The target here is the C-terminal part of a bacterial transcriptional regulatory protein, possibly one domain of it. The binder is a nanobody, a single antibody domain that must do all its work with three loops and a little framework. The chemical problem is that the site is mixed. Exposed aromatic rings ask for flat, greasy partners, while acidic and basic side chains sit close by and punish any charge in the wrong place. A good binder has to satisfy both at once. Everything below, structures and binding outcomes alike, is computed, and nothing has been measured at the bench.

Target sequence: MNYSVDYQPEPEISINDLIICPCYRSVYLSDQHVSLTTKEFDLLYFLARHPGWALTKEQIYEAVWGEDSFGSCHTVENTIYRLRKKIEKNASSPEFIHTLIGYGYKFVAA

Starting nanobody: DVQLVESGGGLVQAGGSLRLSCAASGFTFSKYFLYWGRQAPGKGREWVSGISSDGGNTAYASSVKGRFTISRDNAKNTLYLQMNNLKPEDTALYYCVKLTRGYYGPSNSNSEYLYWGQGTQVTVSS

Co-folded model of the target and the binder:
């Protein structure tokens, strides 16, 4: 229930032109601010904190939305779709968020 | 309630090995990513290793890569850290970490938490 966190700074993540600033919940691409919804940011930061990990849609949903929600893998898919449109130069050939067909997604670290 | 209980620490000579365990209860173990952290005397906490909920992904801090192996047994609700070729620099209190859902967002404001075990001491003599 209650929480006692020995507070640690959440790291800023910088990959190529993409900068993710968790303390201000801000994202920049090529020095331009990118406006993300709350869940778009949560999803992006979660993926970027696990670079190279092959994550199923269910794993992503549970980590970002939690167990209480009866949303679906479609929620993850829709959020990835919107996120790619904002941070990928070509959403059909993404630089950062790769689709693993039949499985889920992977965030590329370099 | 969430409980994480570490064990397996002790005094060991440099070059030795230890296997740490973290017994977990109070949550659906197989749904959560888990991590090992450590804290040396007088220092801040350091991330050591992480593992995905199904065990299919692992990661390690550069200081331990190739020497430590994280694993989990979802049937036994237990997280492990096999530590080989131990060095004096590995001396620390080792603890397992569970992230709560929503940790990565503003919806996480005061409703979700990080949980820590009490830790198990590892002391590596030269």

Residues are numbered sequentially along each chain, not by an antibody scheme. In the starting model, the binder's first loop (CDR1) places F33 against the target's F46, H50, W53, L55 and Q59, while K31 forms a salt bridge with the target's E62 and Y35 hydrogen-bonds to its H50. From CDR2, S52, N57 and A59 pack on the target's W53, and S53 and D54 hydrogen-bond to its Q59. CDR3 adds Y104 and R101, and framework R45 pairs with the target's D6.

As a variant of this parent, Y104->V is predicted to be an equally effective binder of the target. Y104 sits in CDR3 and packs on the target's Y45, F46 and R49. V104 loses all of that and only grazes R25, in a pose that shifts. The smaller side chain cannot cover the same surface, so the tyrosine's packing is probably worth little here, or the shift makes up for it. The parent stays as it is.

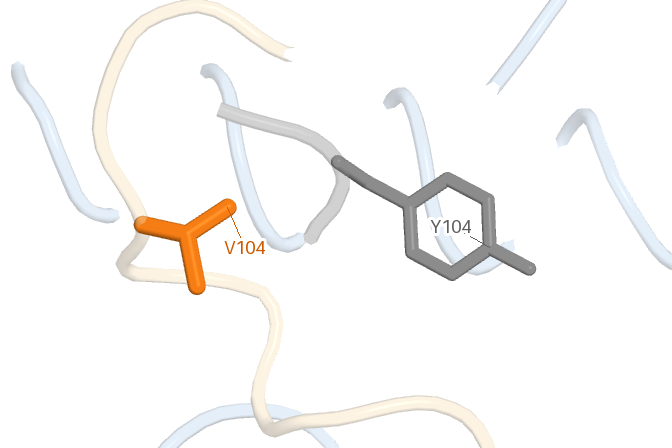
Y104->V in binder CDR3, with the old side chain gray, the new one orange and target residues in blue when close enough to draw, which none is here; the old binder is laid onto the new pose. Here and below, any dashes link polar atoms that lie close in one sampled model; the text follows the consensus of the predictions, so the two can differ.

Introducing N57->M into the binder is predicted to lower its affinity for the target, and by a large margin. N57, in CDR2, packs on the target's W53 and its side chain hydrogen-bonds to the backbone of A54. With M57 the model settles on no reliable pose, so there are no new contacts to read. Methionine is greasy enough to lie on a tryptophan, but it lacks the asparagine's amide, and the loss of that polar partner is the likeliest reason. N57 stays.

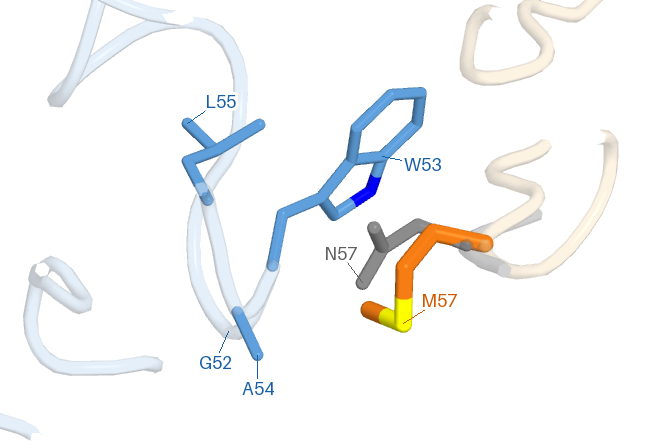
N57->M in binder CDR2, with target residues G52, W53, A54 and L55.

Given G105->H, the model would expect binding that is unaltered. G105 is a CDR3 residue with only a marginal contact to the target's D42. H105 trades it for an equally marginal one to R25, and the pose shifts. Since neither residue has a real hold on the target, a neutral result is unsurprising. G105 remains in the parent.

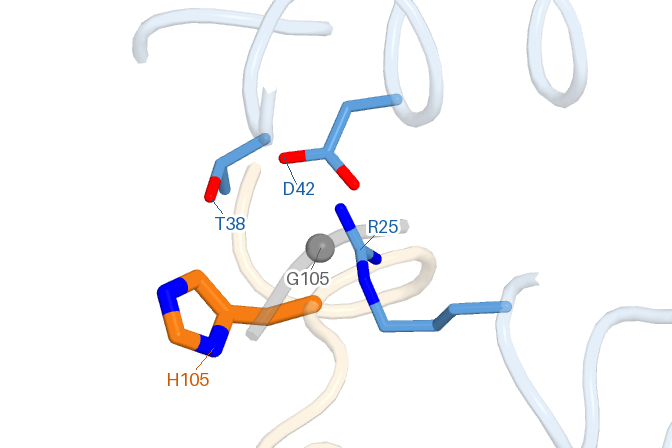
G105->H in binder CDR3, with target residues R25, T38 and D42.

For this binder, L99->Y is predicted to help binding, a plain gain. L99, at the start of CDR3, has no steady contact with the target. Y99 hydrogen-bonds to the target's R49, and as the pose shifts, the binder's W116 comes to pack on V5 and Q8. Leucine has no polar group to offer an arginine and tyrosine does, which probably accounts for at least part of the gain. Y99 is carried forward into the new parent.

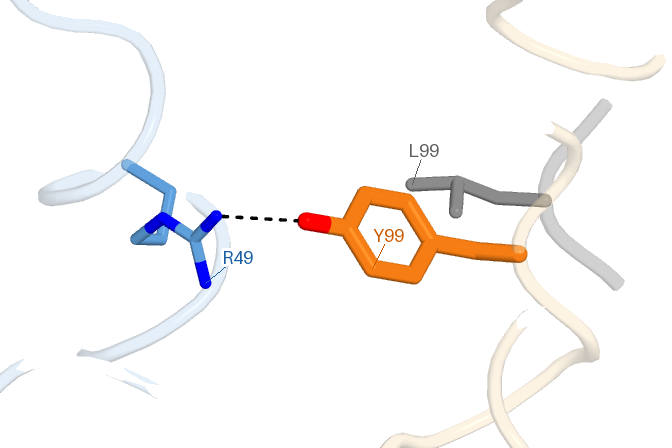
L99->Y in binder CDR3, with target residue R49.

As a variant of the new parent, S111->N is predicted to be an equally effective binder of the target. This late CDR3 position has no steady contact with the target as serine or as asparagine. The shifted pose gains packing of the binder's Y113 on E10, but loses that of Y104 on Y45 and of W116 on V5. One small polar residue replaces another out of reach of the target, which fits the lack of effect. S111 stays for now.

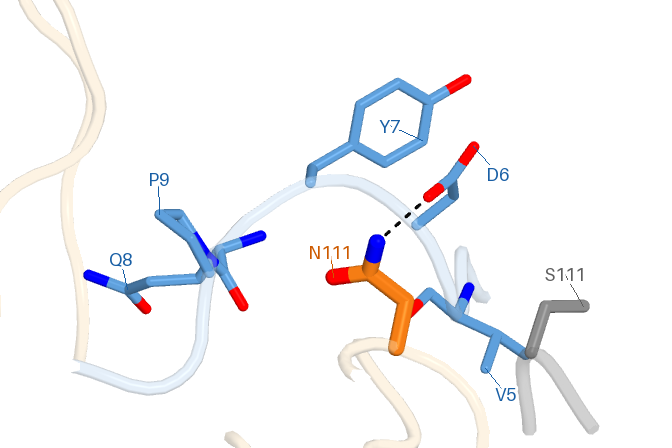
S111->N in binder CDR3, with target residues V5, D6, Y7, Q8 and P9; the old binder is laid onto the new pose.

Introducing D54->Y into the binder is predicted to lower its affinity for the target, again by a large margin. D54, in CDR2, hydrogen-bonds to the target's Q59. Y54 gives no pose the model can trust. The replacement swaps a compact, charged side chain for a bulky aromatic one, and the site probably has no room for it without disturbing its neighbors. D54 stays.

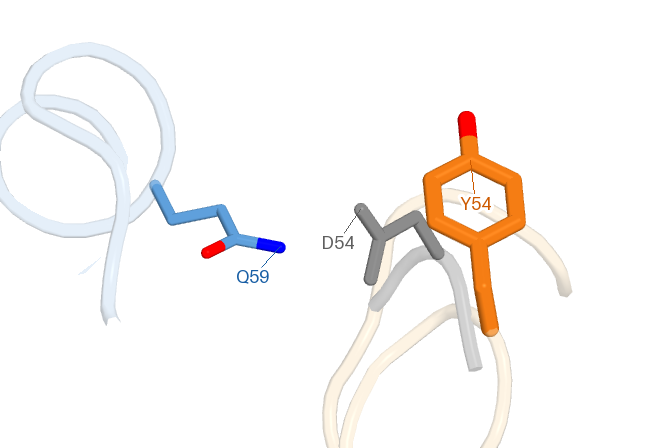
D54->Y in binder CDR2, with target residue Q59.

Given S53->T/L114->D, the model would expect binding that is diminished. In CDR2, S53 only brushes the target's Q59, whereas T53 hydrogen-bonds to it. At the end of CDR3, L114 grazes S4 and V5, and D114 finds no steady contact. Elsewhere K31 loses its packing on E62, F33 its packing on Q59, and W116 its packing on V5. The added hydrogen bond evidently does not pay for these losses, though the pair cannot say which replacement is at fault. Neither is kept.

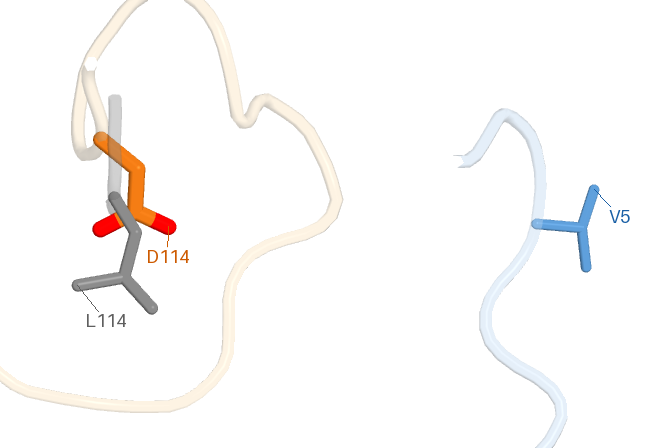
L114->D in binder CDR3, from the S53->T/L114->D variant, with target residue V5.

For this binder, L34->M/S111->N/L114->D is predicted to help binding, a plain improvement. M34, in CDR1, and N111 touch the target no more than their predecessors did. D114 is different: it now forms a salt bridge with the target's R49, though it also sits near E10, a like charge. Y99 adds packing on F46 and a hydrogen bond to the backbone of A63, and Y35 packs on R49, while Y104 and W116 lose contacts. An acid facing an arginine is a sensible source of the gain, but only S111->N has been seen alone, where it is neutral, so the credit stays shared. All three replacements enter the parent.

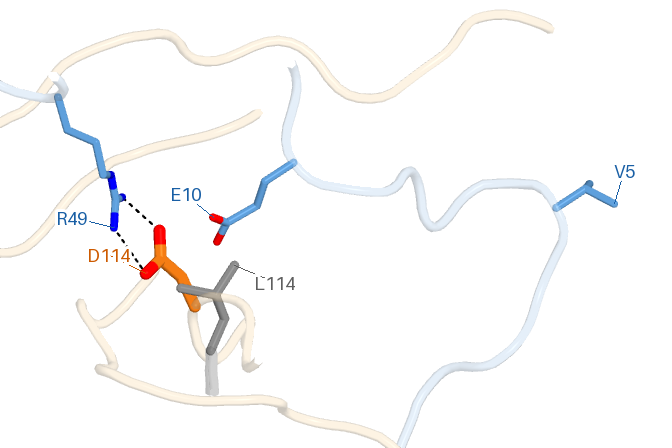
L114->D in binder CDR3, from the L34->M/S111->N/L114->D variant, with target residues V5, E10 and R49.

As a variant of this parent, Y99->A/R101->P is predicted to be a weaker binder of the target. Y99 packs on the target's F46, R49 and A63 and hydrogen-bonds to the backbone of A63; A99 reaches none of them. R101 sits near K39, a like charge, but packs on V64 and hydrogen-bonds to its backbone, whereas P101 merely packs on G66. New contacts from Y32, G102 and Y104 do not compensate. Alanine has neither ring nor hydroxyl, so losing Y99 is a likely contributor, though the two changes are not separated. The parent is unchanged.

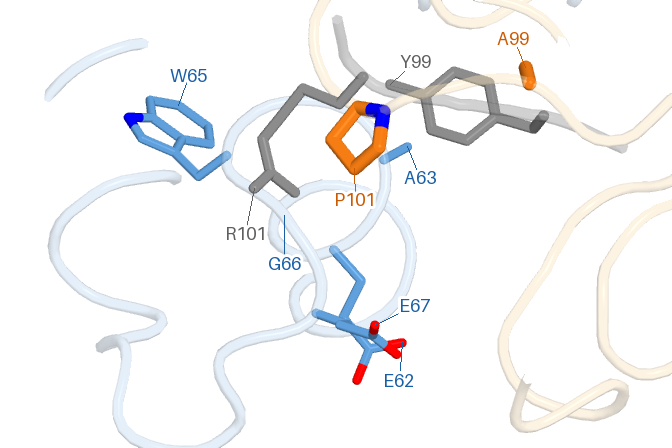
Y99->A/R101->P in binder CDR3, with target residues E62, A63, W65, G66 and E67; the old binder is laid onto the new pose.

Introducing S53->T into the binder is predicted to lower its affinity for the target, a plain loss. Here the CDR2 replacement stands alone. Serine and threonine both just brush the target's Q59, but F33 again loses its packing on that residue, and Y113 comes off E10, while R101 gains A63 and G66. Threonine keeps the hydroxyl and adds only a methyl group, so the small extra bulk is the probable culprit. S53 stays.

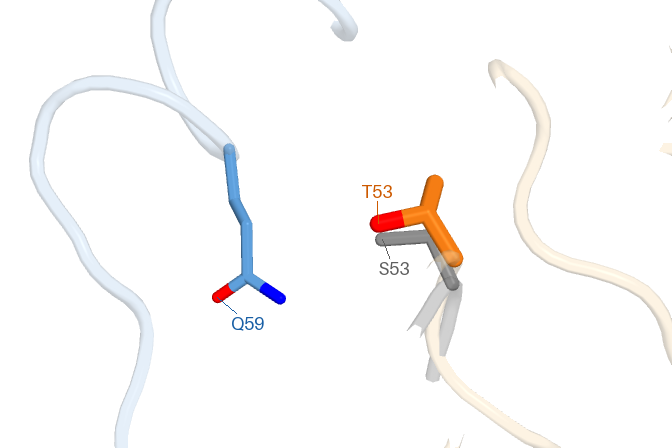
S53->T in binder CDR2, with target residue Q59.

Given D54->S/T100->I/Y104->H, the model would expect binding that is much diminished. D54 hydrogen-bonds to the target's Q59, and S54 barely reaches it. T100 and I100, in CDR3, make no steady contact, and Y104, which by now only skims M1, becomes an H104 that touches nothing firmly. Y99 also loses its hydrogen bond to the backbone of A63. Serine is shorter than aspartate and uncharged, which may explain the weakened grip on Q59, but three changes at once leave the blame undivided. None is kept.

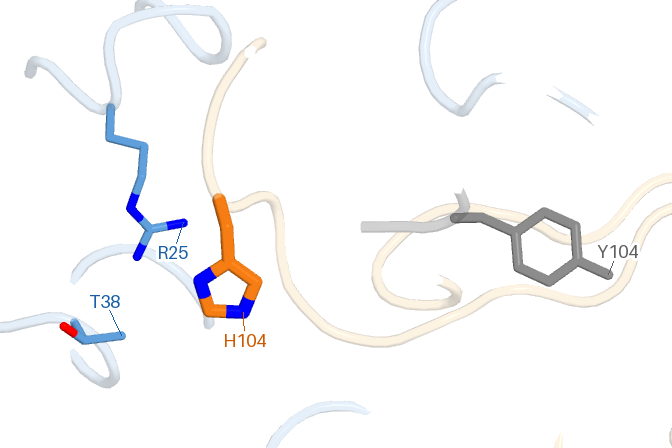
Y104->H in binder CDR3, from the D54->S/T100->I/Y104->H variant, with target residues R25 and T38; the old binder is laid onto the new pose.

For this binder, G50->L/D114->K is predicted to hinder binding severely. L50, in CDR2, packs on the target's H50 and W53, where G50 only grazes W53. K114 has no steady contact, so the salt bridge between D114 and R49 is gone. K31 loses E67, F33 loses H50 and Y35 loses R49. A lysine cannot pair with an arginine of the same charge, which suits the result, but the leucine may also be pushing CDR1 away. G50 and D114 stay.

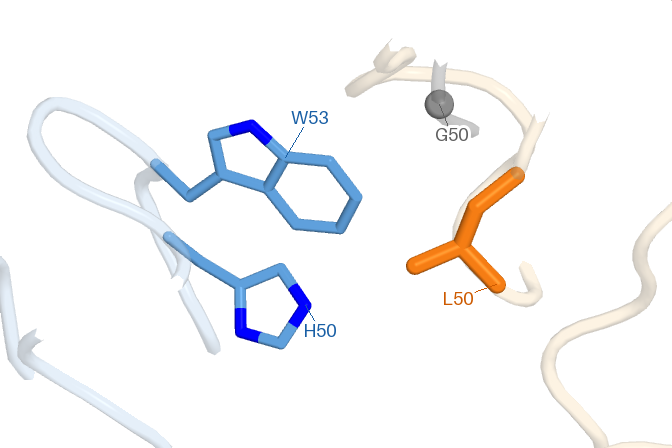
G50->L in binder CDR2, from the G50->L/D114->K variant, with target residues H50 and W53.

As a variant of the same parent, Y32->T/E112->G is predicted to be a stronger binder of the target, by a plain margin. In CDR1, neither Y32 nor T32 has a steady contact with the target. In CDR3, E112 grazes the target's E10 and G112 does not. Framework R45 gains packing on V5, while Y113 gives up E10. Removing one acid from the neighborhood of another is a plausible benefit, but the two replacements are never tested apart. Both join the parent.

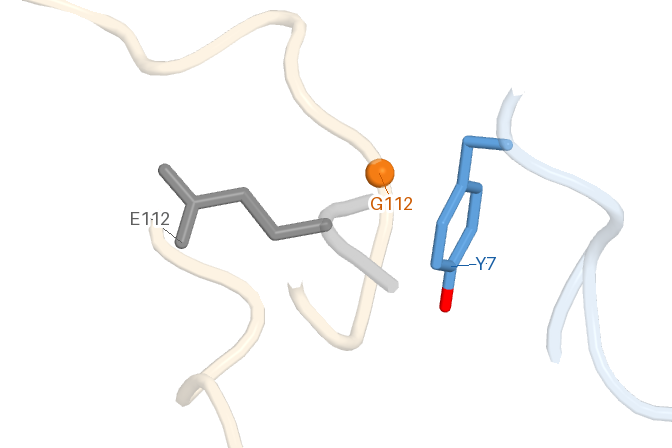
E112->G in binder CDR3, from the Y32->T/E112->G variant, with target residue Y7.

Introducing Y35->Q into the binder is predicted to lower its affinity for the target by a large margin. Y35, in CDR1, packs on the target's R49 and hydrogen-bonds to H50. Q35 barely meets R49 and loses H50. The shifted pose also costs R45 its packing on V5 and Y99 its hydrogen bond to the backbone of A63. Glutamine is polar but has no aromatic ring to lay against the arginine, and as a single replacement this points directly at Y35. It stays.

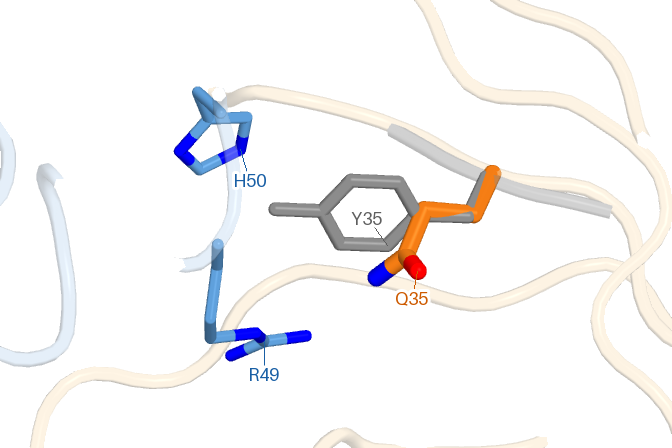
Y35->Q in binder CDR1, with target residues R49 and H50.

Given S52->L/N57->Q/R101->F, the model would expect binding that is much diminished. In CDR2, L52 still packs on the target's W53, and Q57 keeps both the packing on W53 and the hydrogen bond to the backbone of A54. In CDR3, R101 packs on W65 and hydrogen-bonds to its backbone, with K39 close by; F101 loses that bond but packs on A63, V64, W65 and G66. F33 comes away from Q59. These contacts do not account for so large a drop, and no single replacement can be blamed. The parent is unchanged.

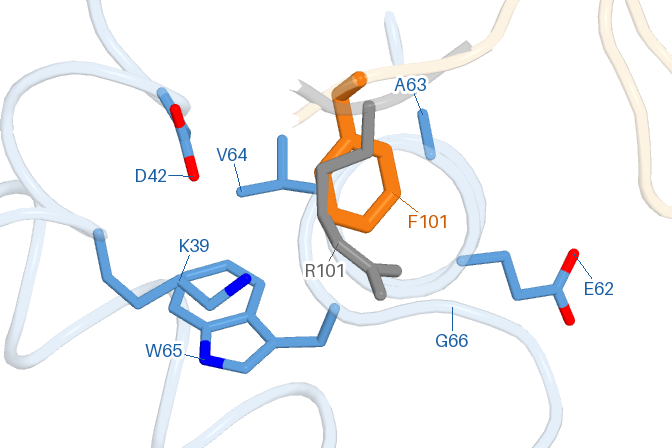
R101->F in binder CDR3, from the S52->L/N57->Q/R101->F variant, with target residues K39, D42, E62, A63, V64, W65 and G66.

For this binder, T28->N/F33->H/N111->Q is predicted to hinder binding, a plain loss. N28, in CDR1, keeps the hydrogen bond that T28 makes to the target's E67, and position 111 stays clear of the target. F33 packs on F46, H50, W53, L55 and Q59, but H33 holds only F46 and W53. Y35 also loses R49 and A59 loses W53, while Y103 gains R25. Histidine is smaller and more polar than phenylalanine, a poorer match for a greasy pocket, so it is the likeliest cause, though not an isolated one. The parent keeps all three of its residues.

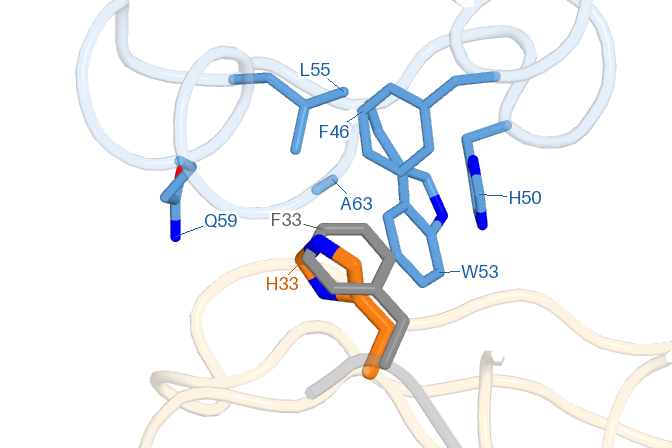
F33->H in binder CDR1, from the T28->N/F33->H/N111->Q variant, with target residues F46, H50, W53, L55, Q59 and A63.

The best design overall is therefore the parent that took up Y32->T/E112->G. It differs from the start by Y32->T, L34->M, L99->Y, S111->N, E112->G and L114->D, and is predicted to bind far more strongly than the start.

Final nanobody: DVQLVESGGGLVQAGGSLRLSCAASGFTFSKTFMYWGRQAPGKGREWVSGISSDGGNTAYASSVKGRFTISRDNAKNTLYLQMNNLKPEDTALYYCVKYTRGYYGPSNSNNGYDYWGQGTQVTVSS

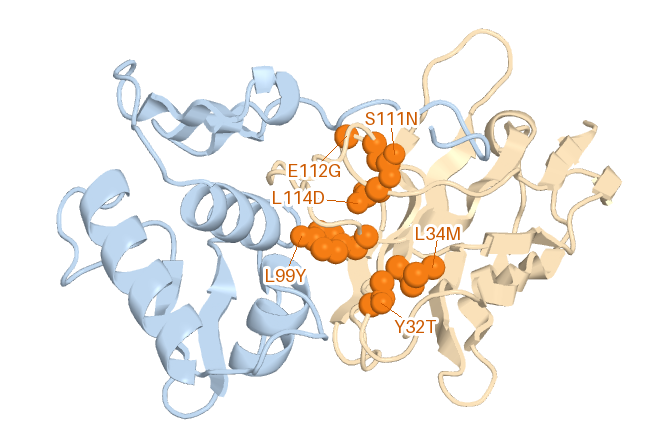
The whole final complex, with the target pale blue, the binder pale orange and the side chains that differ from the start shown as orange spheres.

The predictions favor a binder that fills this target's aromatic patch and matches its charges. Around the target's F46, H50 and W53, position 33 appears to need a large greasy ring, and histidine looks like a poor substitute, although it was tried only in company. Position 35 wants tyrosine, which meets both R49 and H50; this is among the clearest lessons, since glutamine fails there by itself. Position 99 also favors tyrosine: it beats leucine alone, and the variant with alanine is weaker, though that one carries a second change.

CDR2 rewards small, exact side chains. Asparagine at 57 combines packing on W53 with a hydrogen bond to the backbone of A54, and methionine there is costly. Aspartate at 54 suits Q59, tyrosine does badly alone, and serine appears in a much weaker combination. Serine at 53 is better than threonine, even though the difference is one methyl group.

Charge calls for care. An acid at 114 can pair with the target's R49, but its benefit depends on context: aspartate there appears in one weaker and one stronger variant, and lysine in a much weaker one. An acid at 112, close to E10, is probably best avoided. K31 pairs with E62 in the final model, a contact worth keeping though never tested by replacement. Positions 104, 105 and 111 tolerate the single changes tried, so they offer freedom more than grip. What to avoid, then, is bulk in the tight parts of CDR2, loss of the rings at 33, 35 and 99, and a charge set beside its own kind.